# Antibody Fv design against a Leotiomyceta glycoside hydrolase

The target is a glycoside hydrolase from Leotiomyceta, possibly a single domain of it.

Target sequence: MSWFTWIALVVALQVVHQVHARAVFAHFMVTNSENYTLTDWEKDMKLAQSAHIDTFALNMAYLDKANDASVAMAFTAANTVGFKLLFSFDYAGNGAWDQAAVIKMIQQYGSNGAYFLCLINLI

Starting Fv, with heavy (HC) and light (LC) chains each numbered sequentially: VH: QVQLVQSGAEVKKPGASVKVSCRASGYTFTFLRISWVRQAPGQGLEWMGWILLDEGPTDYSQKLQGRVTMTTDTSTNTVYMELRTLQSDDTAVYYCARIDGYGGYSSEEGRKSVWGQGTTVTVSS VL: DVVMTQSPLSLPVTLGQPASISCRSSQSLLNLRGNTRLNWFQQGPGQSPRRLIYKVSNRDSGVPDRFSGSGSGTDFTLKISRVEAEDVGVYYCMQDVQYPDTFGGGTKVEIK

Computed backbone of the complex, before any changes:
């Protein structure tokens, strides 16, 4: 699966949500969740829901250690709470992402039930 | 408190494989990152990789990529490290560890650095 | 990979005297959250490593206050203000700003 294909899917998903106003999402800097517990994620997601935010765009810097346990935790919490997540790969923080690392993240989480899917051509 | 208990010492011949176990206890174990670190006789500490206990994501050192496999058994809270195609310079004490306190525990004690007792692996003809 | 260089490799000390161990990294250990991710470990004879200091200067619970850490950027120091017999062992600095986690070569502290 090509890197450009996944970027296009993420961008298109965000645009469709904004145009329809059926879901509202917020940018979430994953590095700030390094020490999150599962409860911390559930609290943040419930707080976001109370403000009518349905989705976090998880902004991730390359090689950031929060991308490991904290992202796994976020998906568990999102499935419990009924919240959605999508990835935003940040090329500015720690430089460019290695293509294999992007693919690995998408392969690991892209079919998770909490991963936000917006069917671009099915509006 | 989290405790890490490892399997016993092993003697292997070059070309064989070894599989070391590390059982975690003491907390509710969601998202526990376990690292493997080895120490050759008279040498320093070398990071080998990590595995996330519940989910099983792994990352291995580039040096060992292709020879090492880390797996989990969540029913026993155990991680395994298998090192294949052993050579004499793989002789070392192998530690499983929570080196730093990344990840979500409900308490400060779940975030502490914890090391297993070590497993001596000897590779000799 | 971030290279960690320790000096000295061997440090014979007299009981009750201070000791100082140096660690230098090949790049800044400052992470995106503004924390400098330099740690110190102690390994007694025949024992597993134990963390003493995290984030340059923070002592772990149960670590005596005669141990202190300092430094910034790429240059770091562990000090033992008054060495006791139980301080014998090998000391390692370690960075955890990025994978792979890397350790210094170790400093063996022993009593003269």
């Amino acid at each position: 699966m090509s890197w450009f294909t996944w970027i296009a899917l993420v961008v298109a998903l965000q645009v469709v949500h904004q145009v329809h106003a059926r879901a509202v999402f917020a940018h979430f800097m994953v590095t700030n969740s390094e020490n999150y517990t599962l409860t911390d994620w559930e609290k943040d997601m419930k707080l976001a829901q109370s403000a009518h935010i349905d989705t976090f765009a998880l902004n991730m810097a390359y090689l950031d250690k929060a991308n490991d346990a904290s992202v796994a935790m976020a998906f568990t919490a999102a499935n419990t709470v009924g919240f959605k997540l999508l990835f935003s790969f940040d090329y500015a923080g720690n430089g460019a992402w290695d293509q294999a690392a992007v693919i690995k993240m998408i392969q690991q989480y892209g079919s998770n039930g909490a991963y936000f899917l917006c069917l671009i051509n099915l509006i | 408190q989290v405790q890490l208990v490892q399997s016993g010492a092993e003697v292997k011949k070059p070309g064989a494989s070894v599989k070391v176990s590390c059982r975690a206890s003491g907390y509710t174990f969601t998202f526990l990152r376990i690292s493997w670190v080895r120490q050759a006789p008279g040498q320093g500490l070398e990071w080998m990789g990590w595995i996330l206990l519940d989910e099983g994501p792994t990352d291995y050192s580039q040096k060992l990529q292709g020879r090492v496999t880390m797996t989990t058994d969540t029913s026993t809270n155990t991680v395994y490290m298998e090192l294949r195609t052993l050579q004499s310079d793989d002789t070392a004490v192998y530690y499983c560890a929570r080196i730093d306190g990344y990840g979500g525990y409900s308490s400060e004690e779940g975030r502490k650095s914890v090391w297993g007792q070590g497993t001596t692996v000897t590779v000799s003809s | 990979d971030v290279v960690m260089t320790q000096s000295p490799l061997s440090l014979p000390v007299t009981l009750g005297q201070p000791a100082s161990i140096s660690c230098r990294s090949s790049q800044s250990l400052l992470n995106l959250r503004g924390n400098t991710r330099l740690n110190w470990f102690q390994q007694g004879p025949g024992q597993s490593p134990r963390r003493l200091i995290y984030k340059v200067s923070n002592r772990d619970s149960g670590v005596p206050d005669r141990f202190s850490g300092s430094g910034s950027g790429t240059d770091f120091t562990l000090k033992i203000s008054r060495v006791e017999a139980e301080d014998v062992g090998v000391y390692y600095c370690m960075q955890d700003v990025q994978y792979p986690d890397t350790f210094g070569g170790g400093t063996k502290v022993e009593i003269k």

Every structure and effect described here comes from prediction rather than measurement.

## Loop contacts around target Y36 and N94

The first candidate pairs HC G104->L with LC L32->F, and the modelled interaction gets weaker. HC G104, in CDR-H3, makes a backbone hydrogen bond with target Y36, whereas leucine only grazes N32, N35 and Y36. In CDR-L1, phenylalanine keeps the contact with target N94 and adds A61 and D64, but neighboring LC R33 stops packing against target E34. These losses may outweigh the added packing, though neither substitution is tested alone. The starting Fv remains the working design.

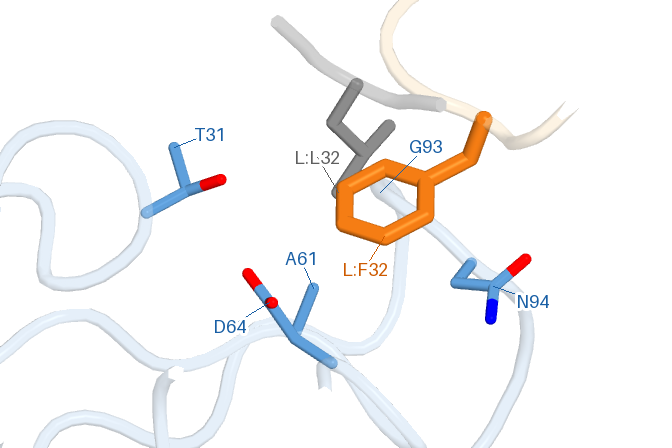
LC L32->F near target T31, A61, D64, G93 and N94, with the old side chain gray, the new one orange and target residues blue. Dashes in these pictures mark polar contacts in a single prediction; some don't hold up in repeat predictions, and the text doesn't count them.

## Target K65, D68, K104 and the helix around A72

LC Y99->G is predicted to weaken binding severely. This CDR-L3 tyrosine lies against target K65 and hydrogen bonds to D68. The variant cannot be placed reliably, but glycine has no side chain for either role and makes a loop more flexible, so the loss probably reflects both contact and shape. Tyrosine stays.

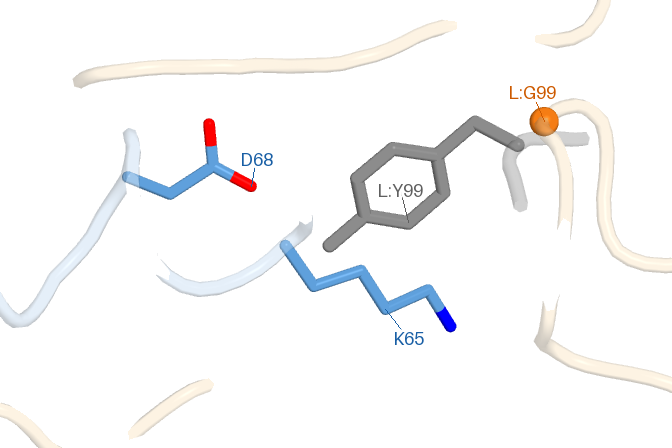
LC Y99->G beside target K65 and D68, with the variant overlaid on the working design's pose.

Combining HC T58->W with LC Q98->E is predicted to destabilize the complex. HC T58, in CDR-H2, hydrogen bonds through its backbone to target K104, and LC Q98, in CDR-L3, rests on target L63. The new arrangement is uncertain. Tryptophan could crowd the K104 contact, or glutamate could be ill suited to a nonpolar neighbor. The pair is dropped.

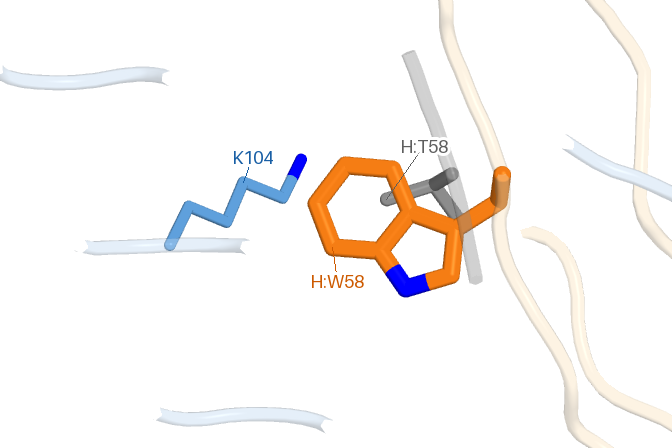
HC T58->W near target K104.

With HC F31->Y, the modelled interaction gets weaker. The CDR-H1 phenylalanine covers target A72, M73 and T76, a largely nonpolar helical face. Tyrosine adds only a hydroxyl, which may be costly to bury there without a partner, although the model is too uncertain to show this. Phenylalanine is retained.

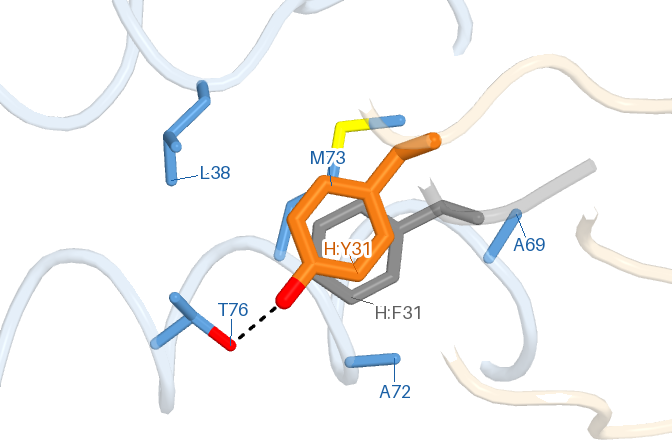
HC F31->Y among target L38, A69, A72, M73 and T76.

HC T58->S together with LC Y99->W is predicted to strengthen binding. Serine preserves the backbone hydrogen bond to target K104, and adjacent HC D59 gains a salt bridge with that lysine. Tryptophan gives up the tyrosine's hydrogen bond to target D68, but packs across L63, K65 and D68 while its backbone bonds to that of L63. The broad indole plausibly suits a surface formed by a leucine and the aliphatic stem of a lysine. The credit cannot be divided, and both substitutions enter the working design.

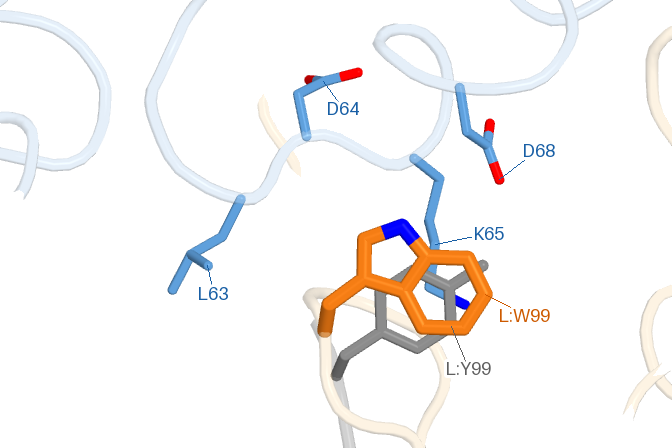
LC Y99->W with target L63, D64, K65 and D68.

The next candidate, HC E55->I with LC W99->Y, is predicted to be damaging. In CDR-H2, isoleucine reaches target A72 where glutamate has no consistent partner. The restored tyrosine recovers its K65 packing and D68 hydrogen bond, but loses both the packing and the backbone bond with target L63. This fits a preference for tryptophan, though the isoleucine may also contribute. Neither is kept.

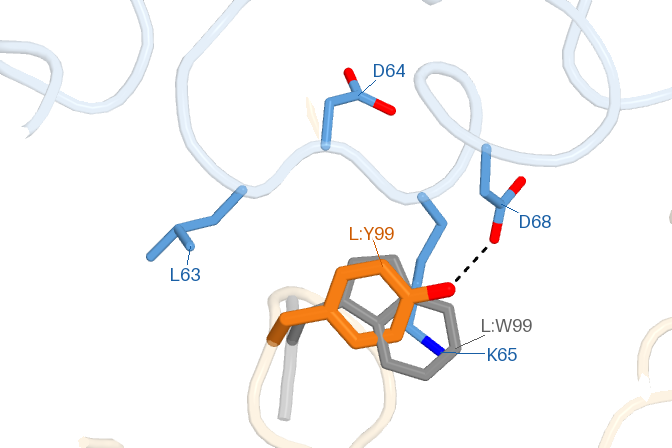
LC W99->Y with target L63, D64, K65 and D68.

HC S58->L plus LC V97->P is predicted to destabilize the complex sharply. Serine supplies the backbone bond to target K104, while the CDR-L3 valine only brushes target K65. No dependable binding geometry emerges. Proline removes a backbone NH and constrains the loop carrying LC W99, and leucine adds bulk near K104, so either could be responsible. The working design is unchanged.

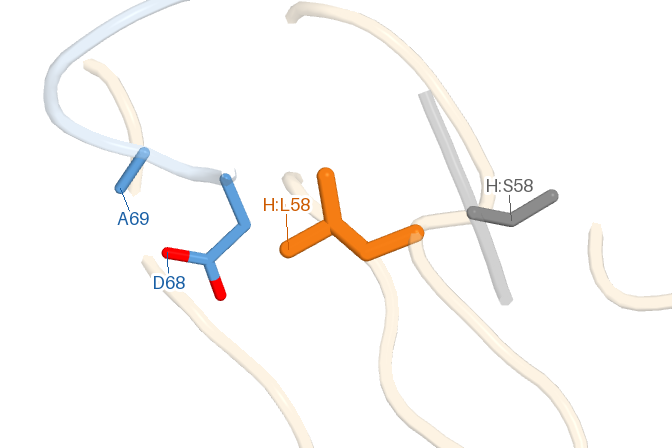
HC S58->L near target D68 and A69, with the variant overlaid on the working design's pose.

## Target E34 and the stretch from L63 to A69

The modelled interaction gets much weaker with HC G104->M and LC R33->Y. In the working design, the glycine lightly touches target E34, Y36, T37 and M73. The CDR-L1 arginine packs against target T31 and E34 and forms a salt bridge with E34. The variant's placement is unreliable, but tyrosine cannot replace that charge pairing, and methionine may not fit where glycine does. Both are set aside.

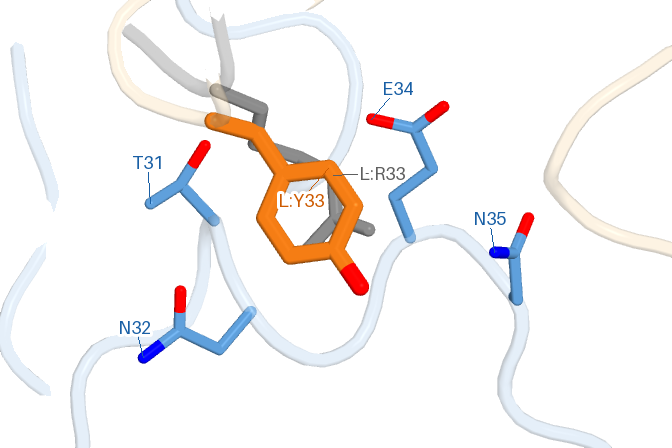
LC R33->Y near target T31, N32, E34 and N35.

HC P57->R with LC W99->I is predicted to weaken binding, and the Fv adopts a different pose. The CDR-H2 proline lies at the edge of target Q108 and Y109, whereas the arginine ends up against target L63. Isoleucine has no consistent contact in place of the tryptophan's hold on L63, K65 and D68. Hydrophobicity alone may be insufficient at LC 99, but the rearrangement obscures the cause. The working design stands.

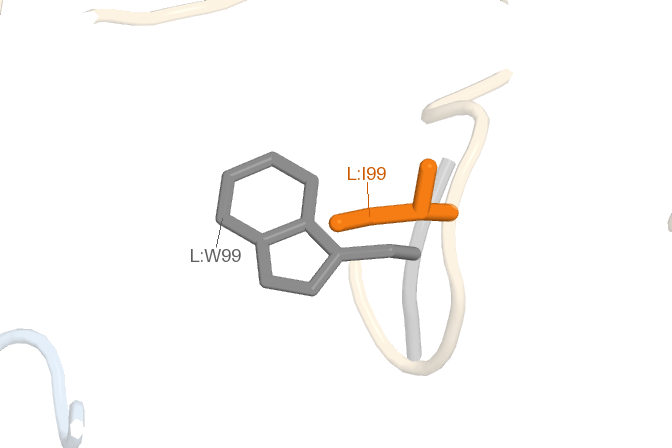
LC W99->I with the earlier binder overlaid on the new pose, where no target residue is close enough to be drawn.

Introducing LC R33->S and LC W99->D is predicted to be damaging. Serine hydrogen bonds to target T31 but gives up the arginine's packing and its salt bridge with E34. Aspartate keeps the backbone bond to target L63 and pairs with K65, yet loses the indole's packing and sits close to the negative D68. With opposite target charges so near each other, attraction to one is likely offset by repulsion from the other. Neither substitution is adopted.

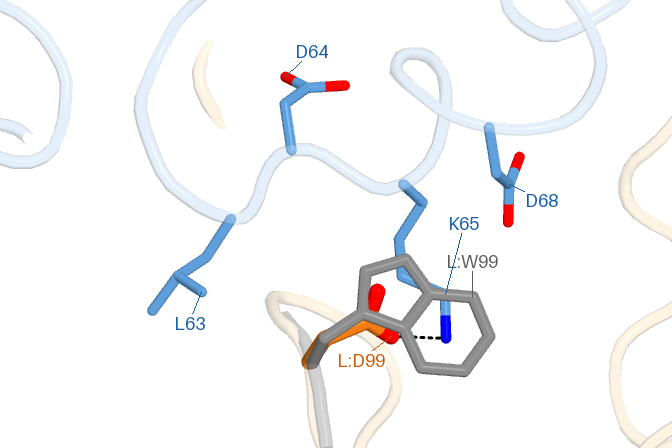
LC W99->D with target L63, D64, K65 and D68.

For HC W50->F with HC L52->R, both in CDR-H2, the prediction is weaker binding. Phenylalanine still packs on target D68. Arginine retains the leucine's contact with A69 and adds packing and a hydrogen bond to the backbone of D68. Meanwhile HC F29 gains target M73 and HC F31 loses T76. The contacts do not clearly explain the decline, and the original pair remains.

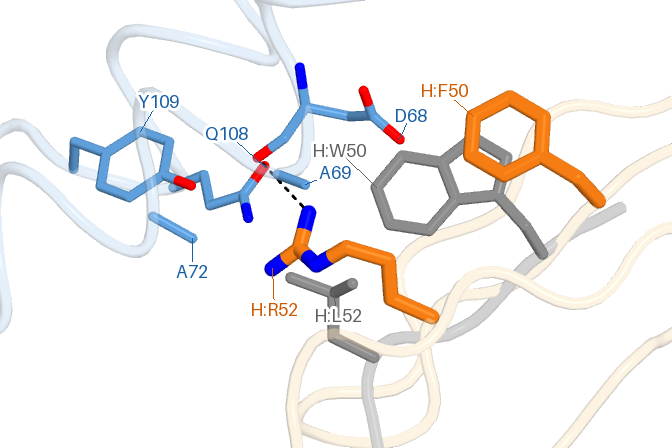
HC L52->R and HC W50->F near target D68, A69, A72, Q108 and Y109.

## The surface around target D64 and K65

LC L30->V with LC Q98->W is predicted to stabilize the complex. Neither leucine nor valine at LC 30 contacts the target consistently, though nearby LC L32 gains packing on target T31. Tryptophan extends the glutamine's contact with target L63 to D64 and N94, spanning separate target loops. That wider coverage is the more visible explanation, but valine could help indirectly by reshaping CDR-L1. Both join the working design.

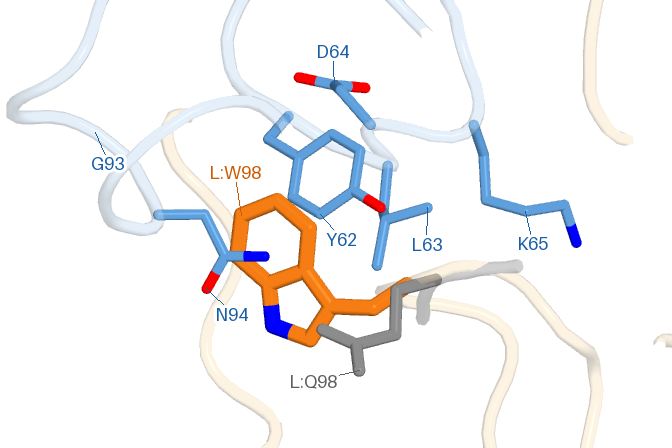
LC Q98->W among target Y62, L63, D64, K65, G93 and N94.

HC S58->T with HC Y102->D is predicted to be highly damaging. Threonine keeps the backbone bond to target K104. The CDR-H3 tyrosine packs against target E34 and K65, while aspartate finds no lasting partner. Losing the ring and introducing a negative charge near E34 seems the likelier cause, although the threonine's share is unknown. Serine and tyrosine are retained.

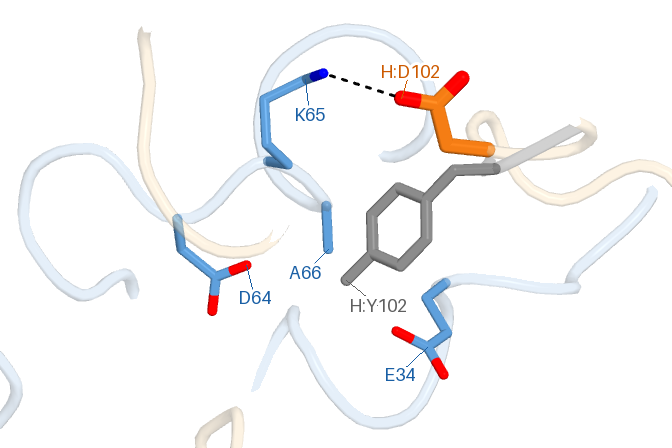
HC Y102->D near target E34, D64, K65 and A66.

With HC R33->I, the modelled interaction gets stronger. This CDR-H1 arginine forms a salt bridge with target D68 in the starting Fv, but in the working design it only hydrogen bonds to the backbone of target K65, close to that lysine's positive charge. Isoleucine packs on target A69 instead. HC Y102 gains contact with A66, LC D96 packs against K65, and LC V97 forms a backbone hydrogen bond with K65. Removing the competing charge probably lets the surrounding loops settle around the lysine. The substitution is carried forward.

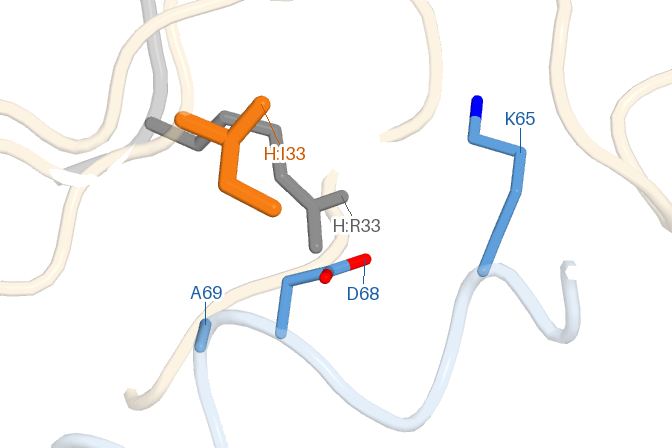
HC R33->I with target K65, D68 and A69.

## What the target asks of a binder

The best design carries HC R33->I and T58->S with LC L30->V, Q98->W and Y99->W. It is predicted to bind far more strongly than the starting Fv, and its interface is modelled with confidence.

Final sequence: VH: QVQLVQSGAEVKKPGASVKVSCRASGYTFTFLIISWVRQAPGQGLEWMGWILLDEGPSDYSQKLQGRVTMTTDTSTNTVYMELRTLQSDDTAVYYCARIDGYGGYSSEEGRKSVWGQGTTVTVSS VL: DVVMTQSPLSLPVTLGQPASISCRSSQSLVNLRGNTRLNWFQQGPGQSPRRLIYKVSNRDSGVPDRFSGSGSGTDFTLKISRVEAEDVGVYYCMQDVWWPDTFGGGTKVEIK

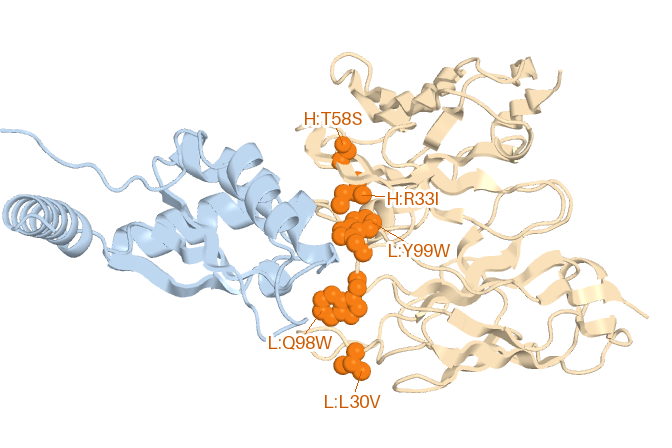
The final complex, with the target pale blue, the binder pale orange and side chains that differ from the start as orange spheres.

The predictions favor an interface centered on target L63, K65 and D68. Tryptophans at LC 98 and 99 cover the region around L63, and in the final model LC W99 also hydrogen bonds to D68. Target K65 lies against HC Y102 and forms salt bridges with HC D100 and LC D101. The helix from D68 to T76 is met by nonpolar side chains at HC F31, I33, W50 and L52. Toward the edges, the favored designs keep LC R33 opposite target E34 and a small residue at HC 58, with HC D59 paired to target K104.

The predictions argue against arginine at HC 33, tyrosine at HC 31 and glycine at LC 99. More tentatively, since these changes come in pairs, they disfavor other replacements for LC W99, bulk at HC 58 or 104, proline at LC 97, aspartate at HC 102 and loss of the positive charge at LC 33.